Interviewer: The target is a bacterial carboxymuconolactone decarboxylase-like domain-containing protein.

Target sequence: MRLRDVERGGRWSTRLLIQFISMLSGVRLPDAARVAFYDRDFISPGLGQWAQRTMRGPSEWSVAERELMAAAVARRNSCAFCIGAHTAVAMRGMDPQTVTAALEDPASAPISPYLRAAMAFNDKLTVDPGLMTADDARAALASGMTTQQLEDASAVAALFNIITRYADALNFSIPSDLDFGKSAGTLLKRGYH

Starting binder: SRKETKERLENFIPNGIKDYNALKRVFDAIGPKDDKDFLKRLKRDAGNFIKEIRKFIDKAFSN

Modelled complex:
């Protein structure tokens, strides 16, 4: 199978990854869609639909706020590709210096109390899921956010804890900051389809 | 390596289960019926993705 041949080694899979991105782009193809192009029947419908509902569906969190949450999870999981991609998208819908500050330290960043509480909740879920208790939810809700806001933030974290590990396992190539900037427009415009 | 890539792919499935179990514990404890609908949808979506990853592993690493 083509995916078996691609999966032989990190360097070979990385080279084929770059080739497929270049071959398919009149616009930069998202990395999740790139794997789906490789074998359309494997992952694309389930992951794409889940990611689209989570990151682009109706929510009181803006698209940029959810992308910031994604970048924060990726930072904790040391997924350099996901950090670069989702930081770049967040910066399209939020002040870039606010995005940088929130990724460095959300507790001191100039973000809403709701976003600060959601990022703290998601950080604990990412780092110490076994230590989560009802008190963590009560702390997030004490900010004044709704239960729906906490659910939506939790969904972003659950999705990206899986995606970041999937991207790391496949050894996704890391584009330049300029290429991340170009790709951010596509991901913002087309979403996760 | 191919073997290392397979092991990395297989190892992240338990992390998805840990996240679901943590969210179930947290949302069950704070009560309202709406969060049970959320947990049901999350279980379905994460479960469907885990099934697709398992099929991908089986196809990509068969033989």

All structures and outcomes here are computed predictions, with no binding measurements behind them.

Would A46→L/E52→R be a step backward for this binder?

Designer: No, a large predicted step forward, and it becomes the reference, the design to beat. A46 rests against target W50, and E52 against target F42, while their replacements only graze the target. Arginine may suit the nearby acidic target D41 better than glutamate does, but neither change can be credited alone.

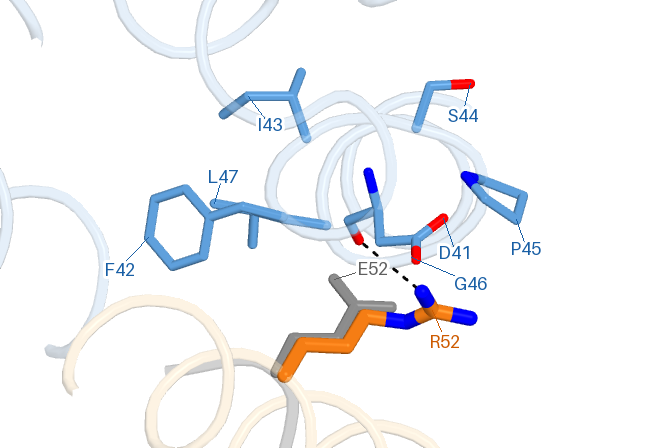
E52→R near target D41, F42 and G46, with the old side chain gray, the new one orange and target residues blue. Throughout, dashed lines are the polar contacts of just the one model drawn; the discussion ignores those that don't recur across predictions.

Interviewer: Should T5→V/F27→L bind worse than the reference?

Designer: Yes, it is predicted to be far worse, so we drop it. In the reference, T5 meets target R2 and L3, and F27 lies against target L150, E151 and S154. The variant cannot be placed reliably, so lost aromatic packing is only a possible cause.

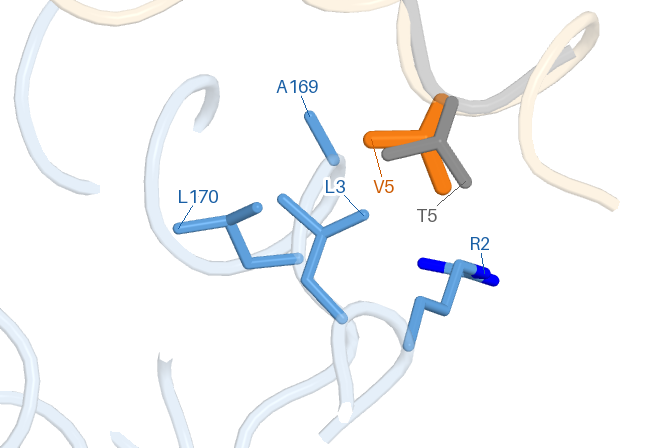
T5→V near target R2, L3, A169 and L170.

Interviewer: How would you tag L23→K/R25→Y: better, worse or tie?

Designer: Worse, by a wide predicted margin, and the reference stays. L23 nestles against target F121, L125 and S154, while R25 hydrogen-bonds to the target backbone at P129 and M132. The variant's placement is uncertain, though a charge in that greasy patch could be costly.

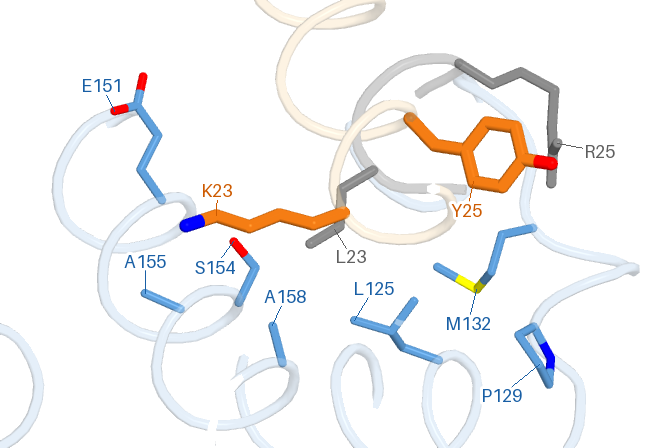
L23→K/R25→Y near target L125, P129, M132 and S154.

Interviewer: Does F12→V do anything to binding at all?

Designer: Yes, it greatly strengthens predicted binding and joins the reference. On the first helix, valine keeps phenylalanine's contacts with target I162 and R165 and adds Y166. Binder D19 also gains a salt bridge to target R165, suggesting that the smaller side chain lets the helix settle better.

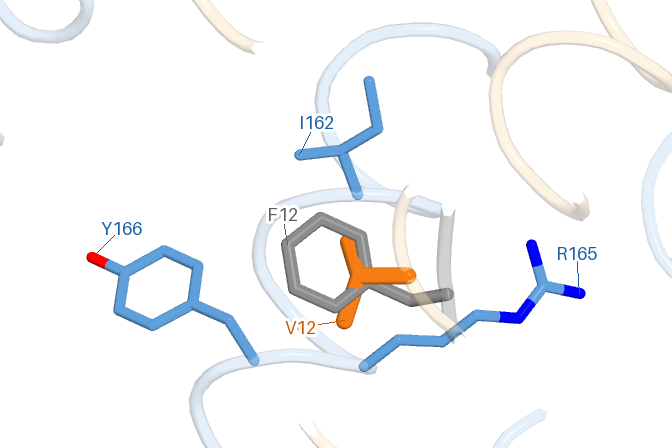
F12→V beside target I162, R165 and Y166.

Interviewer: How does D35→F/I53→F compare with the reference in affinity?

Designer: It is predicted to outperform it, and both second-helix changes carry forward. D35 has no stable partner, whereas F35 lies against target T147 and E151. F53 keeps isoleucine's contact with target F42 and also reaches Y166. Either ring, or both, may help by covering more surface.

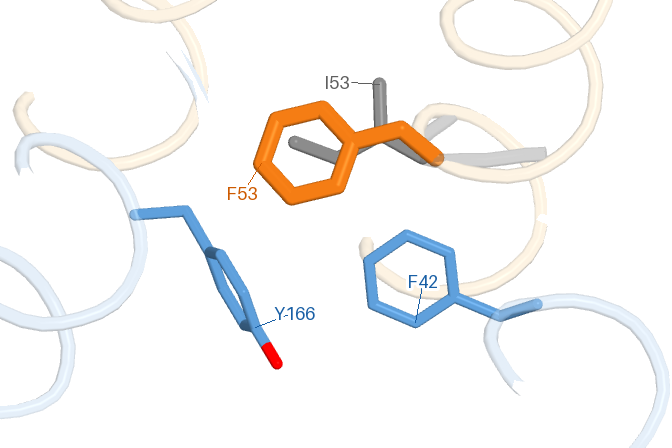
I53→F beside target F42 and Y166.

Interviewer: What does R8→M/R25→Y do to affinity?

Designer: Nothing meaningful in the prediction, so neither is kept. M8 still touches target A169 and removes a positive charge near target R2. Y25 gives up arginine's backbone hydrogen bonds and merely brushes target M132 and T133. Effects could cancel, but this points toward L23→K as the earlier problem.

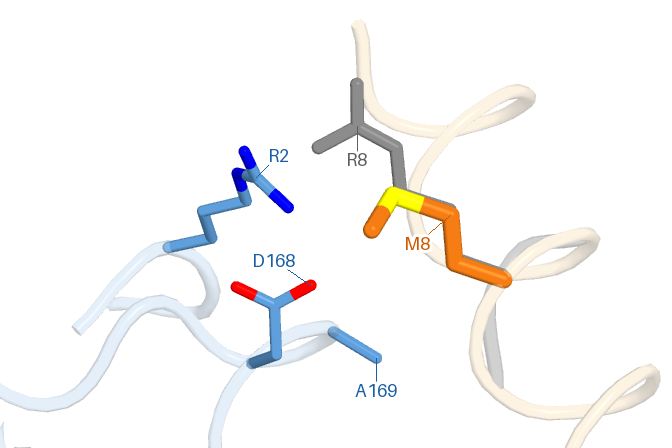
R8→M near target R2, D168 and A169.

Interviewer: Would E10→L set the binder back?

Designer: No, the prediction is more like standing still, and E10 stays. Neither side chain at this first-helix position engages the target steadily, which probably explains the indifference.

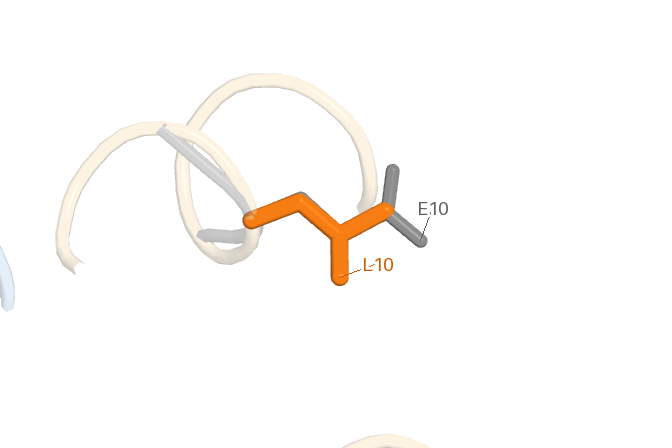
E10→L, with no target residue close enough to draw.

Interviewer: In deciding what to keep, should we expect weaker binding from F38→Y/R41→K?

Designer: No, expect about the same as the reference, which stands. F38 sits against target E151, S154 and A155. Tyrosine adds hydrogen bonds there, while K41 loses arginine's faint contact with target E151. The new bonds may only repay the cost of taking the hydroxyl out of water.

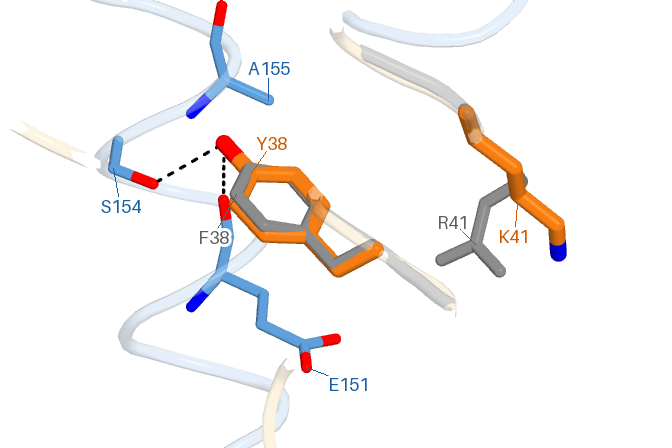
F38→Y/R41→K near target E151, S154 and A155.

Interviewer: Better, worse or tie for F35→Y/F53→M?

Designer: A predicted tie, so both phenylalanines remain. Y35 preserves the contacts with target T147 and E151, and M53 those with target F42 and Y166. Position 53 seems to need reach more than a ring.

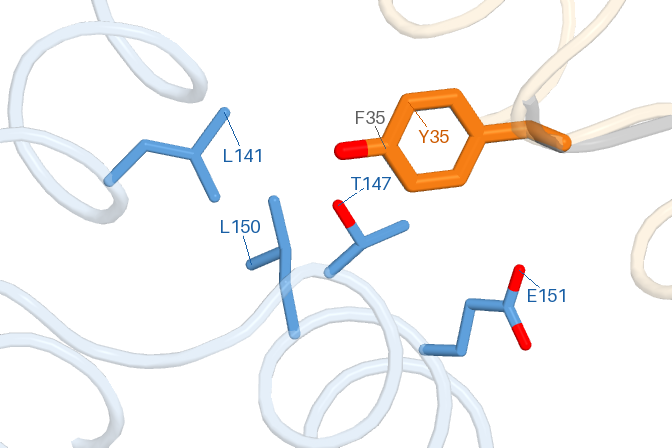
F35→Y near target L141, T147, L150 and E151.

Interviewer: Does L23→P/D45→N affect binding at all?

Designer: Yes, it sharply weakens predicted binding and is discarded. Proline keeps target L125 but loses F121 and S154. N45 still touches target W50, without aspartate's hydrogen bond to it or salt bridge to target R53. The binder also shifts. Proline probably distorts the first helix, though the lost charge pair may matter too.

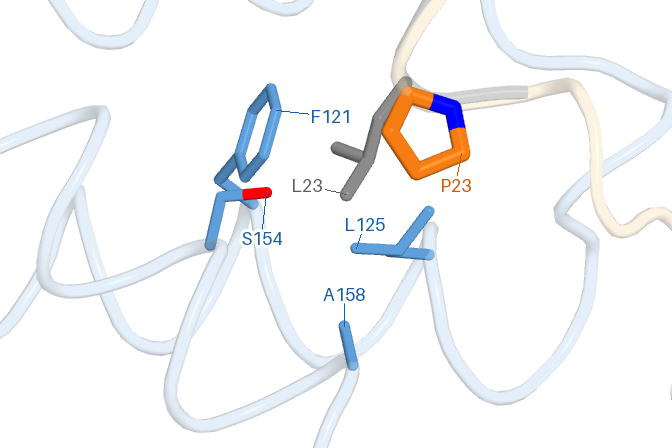
L23→P near target F121, L125, S154 and A158.

Interviewer: How does L23→M/K59→L measure up to the reference?

Designer: It matches it closely in modelled affinity and is not adopted. M23 keeps target L125, trading F121 and S154 for A158. L59 loses lysine's side-chain hydrogen bond to target Y38 but retains the one from its own backbone. Position 23 apparently tolerates another hydrophobic residue that suits a helix.

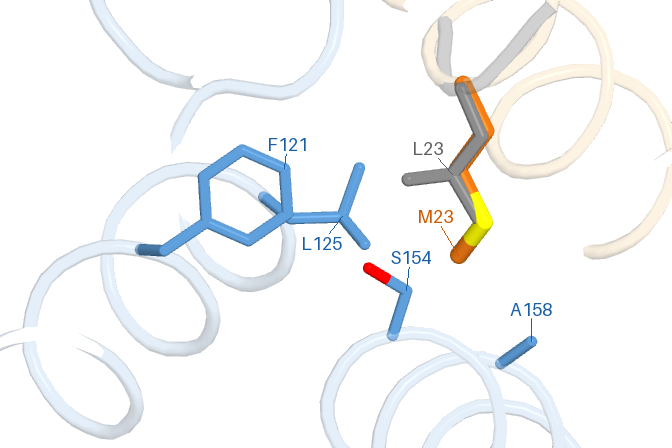
L23→M near target F121, L125, S154 and A158.

Interviewer: What happens to affinity with F53→Y/K55→N?

Designer: It is predicted to hold steady, leaving the reference unchanged. Tyrosine meets target F42 and Y166 as phenylalanine does, and position 55 only skims target D39 either way. The added hydroxyl appears to offer little.

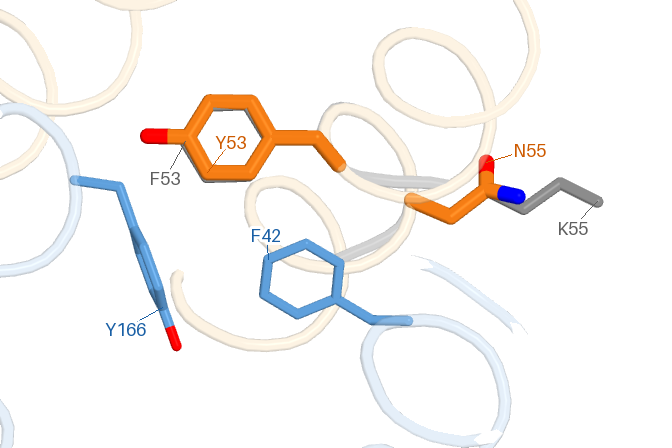
F53→Y/K55→N with target F42 and Y166.

Interviewer: Would V12→W/R25→L be a step backward?

Designer: Yes, predicted binding worsens, so we pass on it. W12 touches target I162, R165 and Y166 as valine does, but binder T5 loses target R2 and L3. L25 forfeits the hydrogen bonds to target P129 and M132. Since an earlier round ties without those bonds, tryptophan's bulk is the likelier cause.

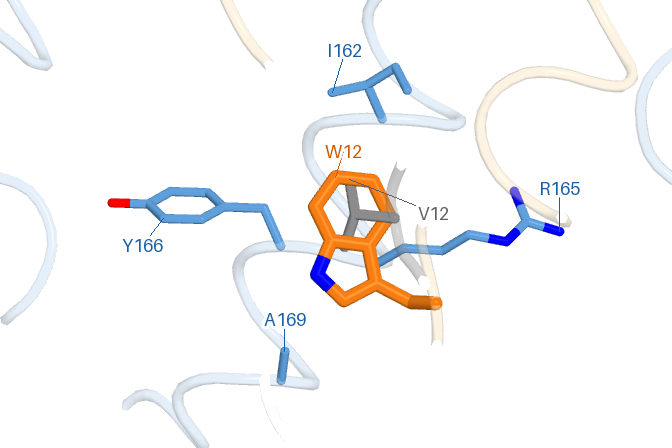
V12→W near target I162, R165, Y166 and A169.

Interviewer: Should N15→Y bind less well than the reference?

Designer: No, its computed binding is about the same, and N15 stays. Both residues lean on target R165. Binder D19 loses its salt bridge to that arginine while gaining packing against target N161, so the bridge may be dispensable.

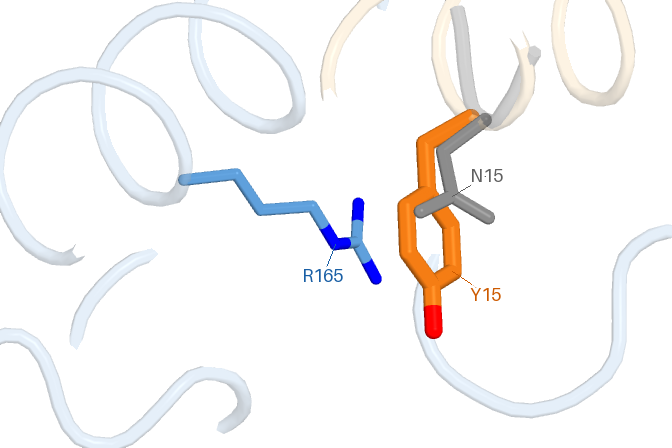
N15→Y beside target R165.

Interviewer: Which tag fits V12→W/K59→I: better, worse or tie?

Designer: Worse, by a large predicted margin, and it is set aside. W12 keeps target I162 and R165 but loses Y166, while I59 loses the hydrogen bonding to target Y38 and scarcely reaches it. Both rounds with tryptophan suggest crowding at 12, perhaps compounded here by a loosened end of the second helix.

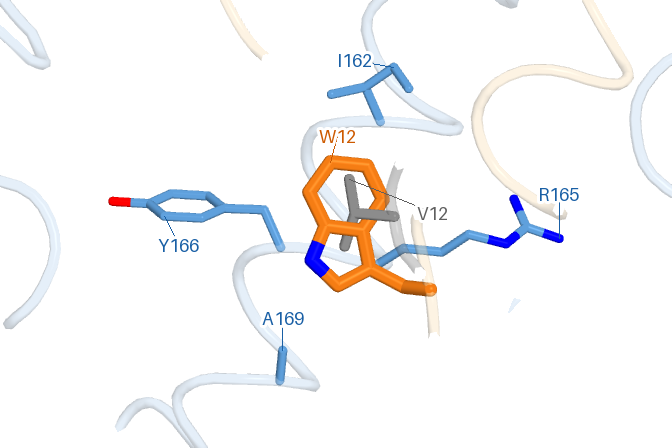
V12→W beside target I162, R165, Y166 and A169.

Interviewer: Does I30→F make any difference to binding?

Designer: Not really, it is predicted to be neutral, and I30 stays. The ring keeps target A137 and R138 and exchanges A134 for L141, which looks like an even trade of packing.

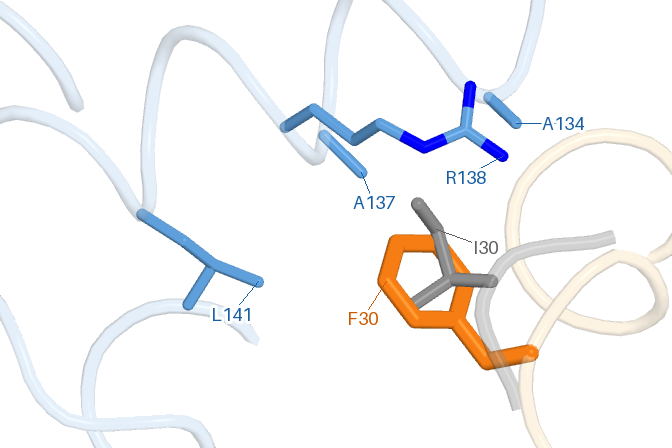
I30→F near target A134, A137, R138 and L141.

Interviewer: Which design comes out best overall?

Designer: The one carrying F12→V/D35→F/A46→L/E52→R/I53→F. It is predicted to bind far better than the start, with a confidently modelled interface.

Its sequence: SRKETKERLENVIPNGIKDYNALKRVFDAIGPKDFKDFLKRLKRDLGNFIKRFRKFIDKAFSN

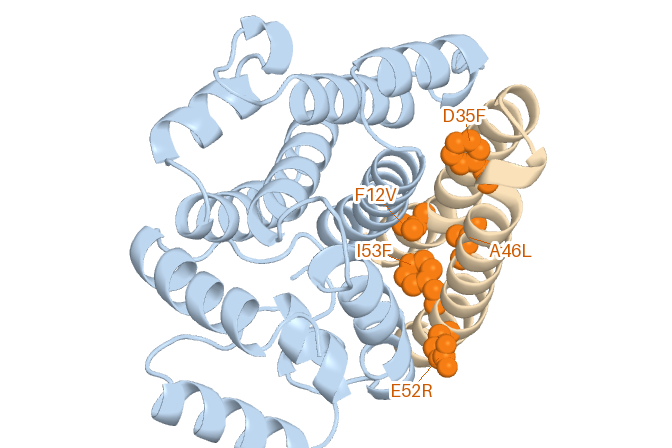
The final complex, with the target pale blue, the binder pale orange and side chains that differ from the start as orange spheres.

Interviewer: What does this target want from a binder?

Designer: The predictions favor two helices presenting a hydrophobic face of well-matched sizes. The clearest preference is at binder position 12, where compact valine suits target I162, R165 and Y166. Position 23 takes leucine or methionine against target L125, and nearby F27 seems worth preserving.

On the second helix, they favor phenylalanine or tyrosine at 35, against target T147 and E151, and an aromatic residue or methionine at 53, against target F42 and Y166, though these positions only improve as a pair. The same caveat applies to binder L46 and R52. Binder F49 and F56 pack broadly and D45 pairs with target R53, but their individual worth is untested.

The predictions argue against bulky rings at 12 and, judging from paired changes, against lysine or proline at 23 and possibly isoleucine at 59. Extra hydrogen bonds or larger side chains bring no automatic gain.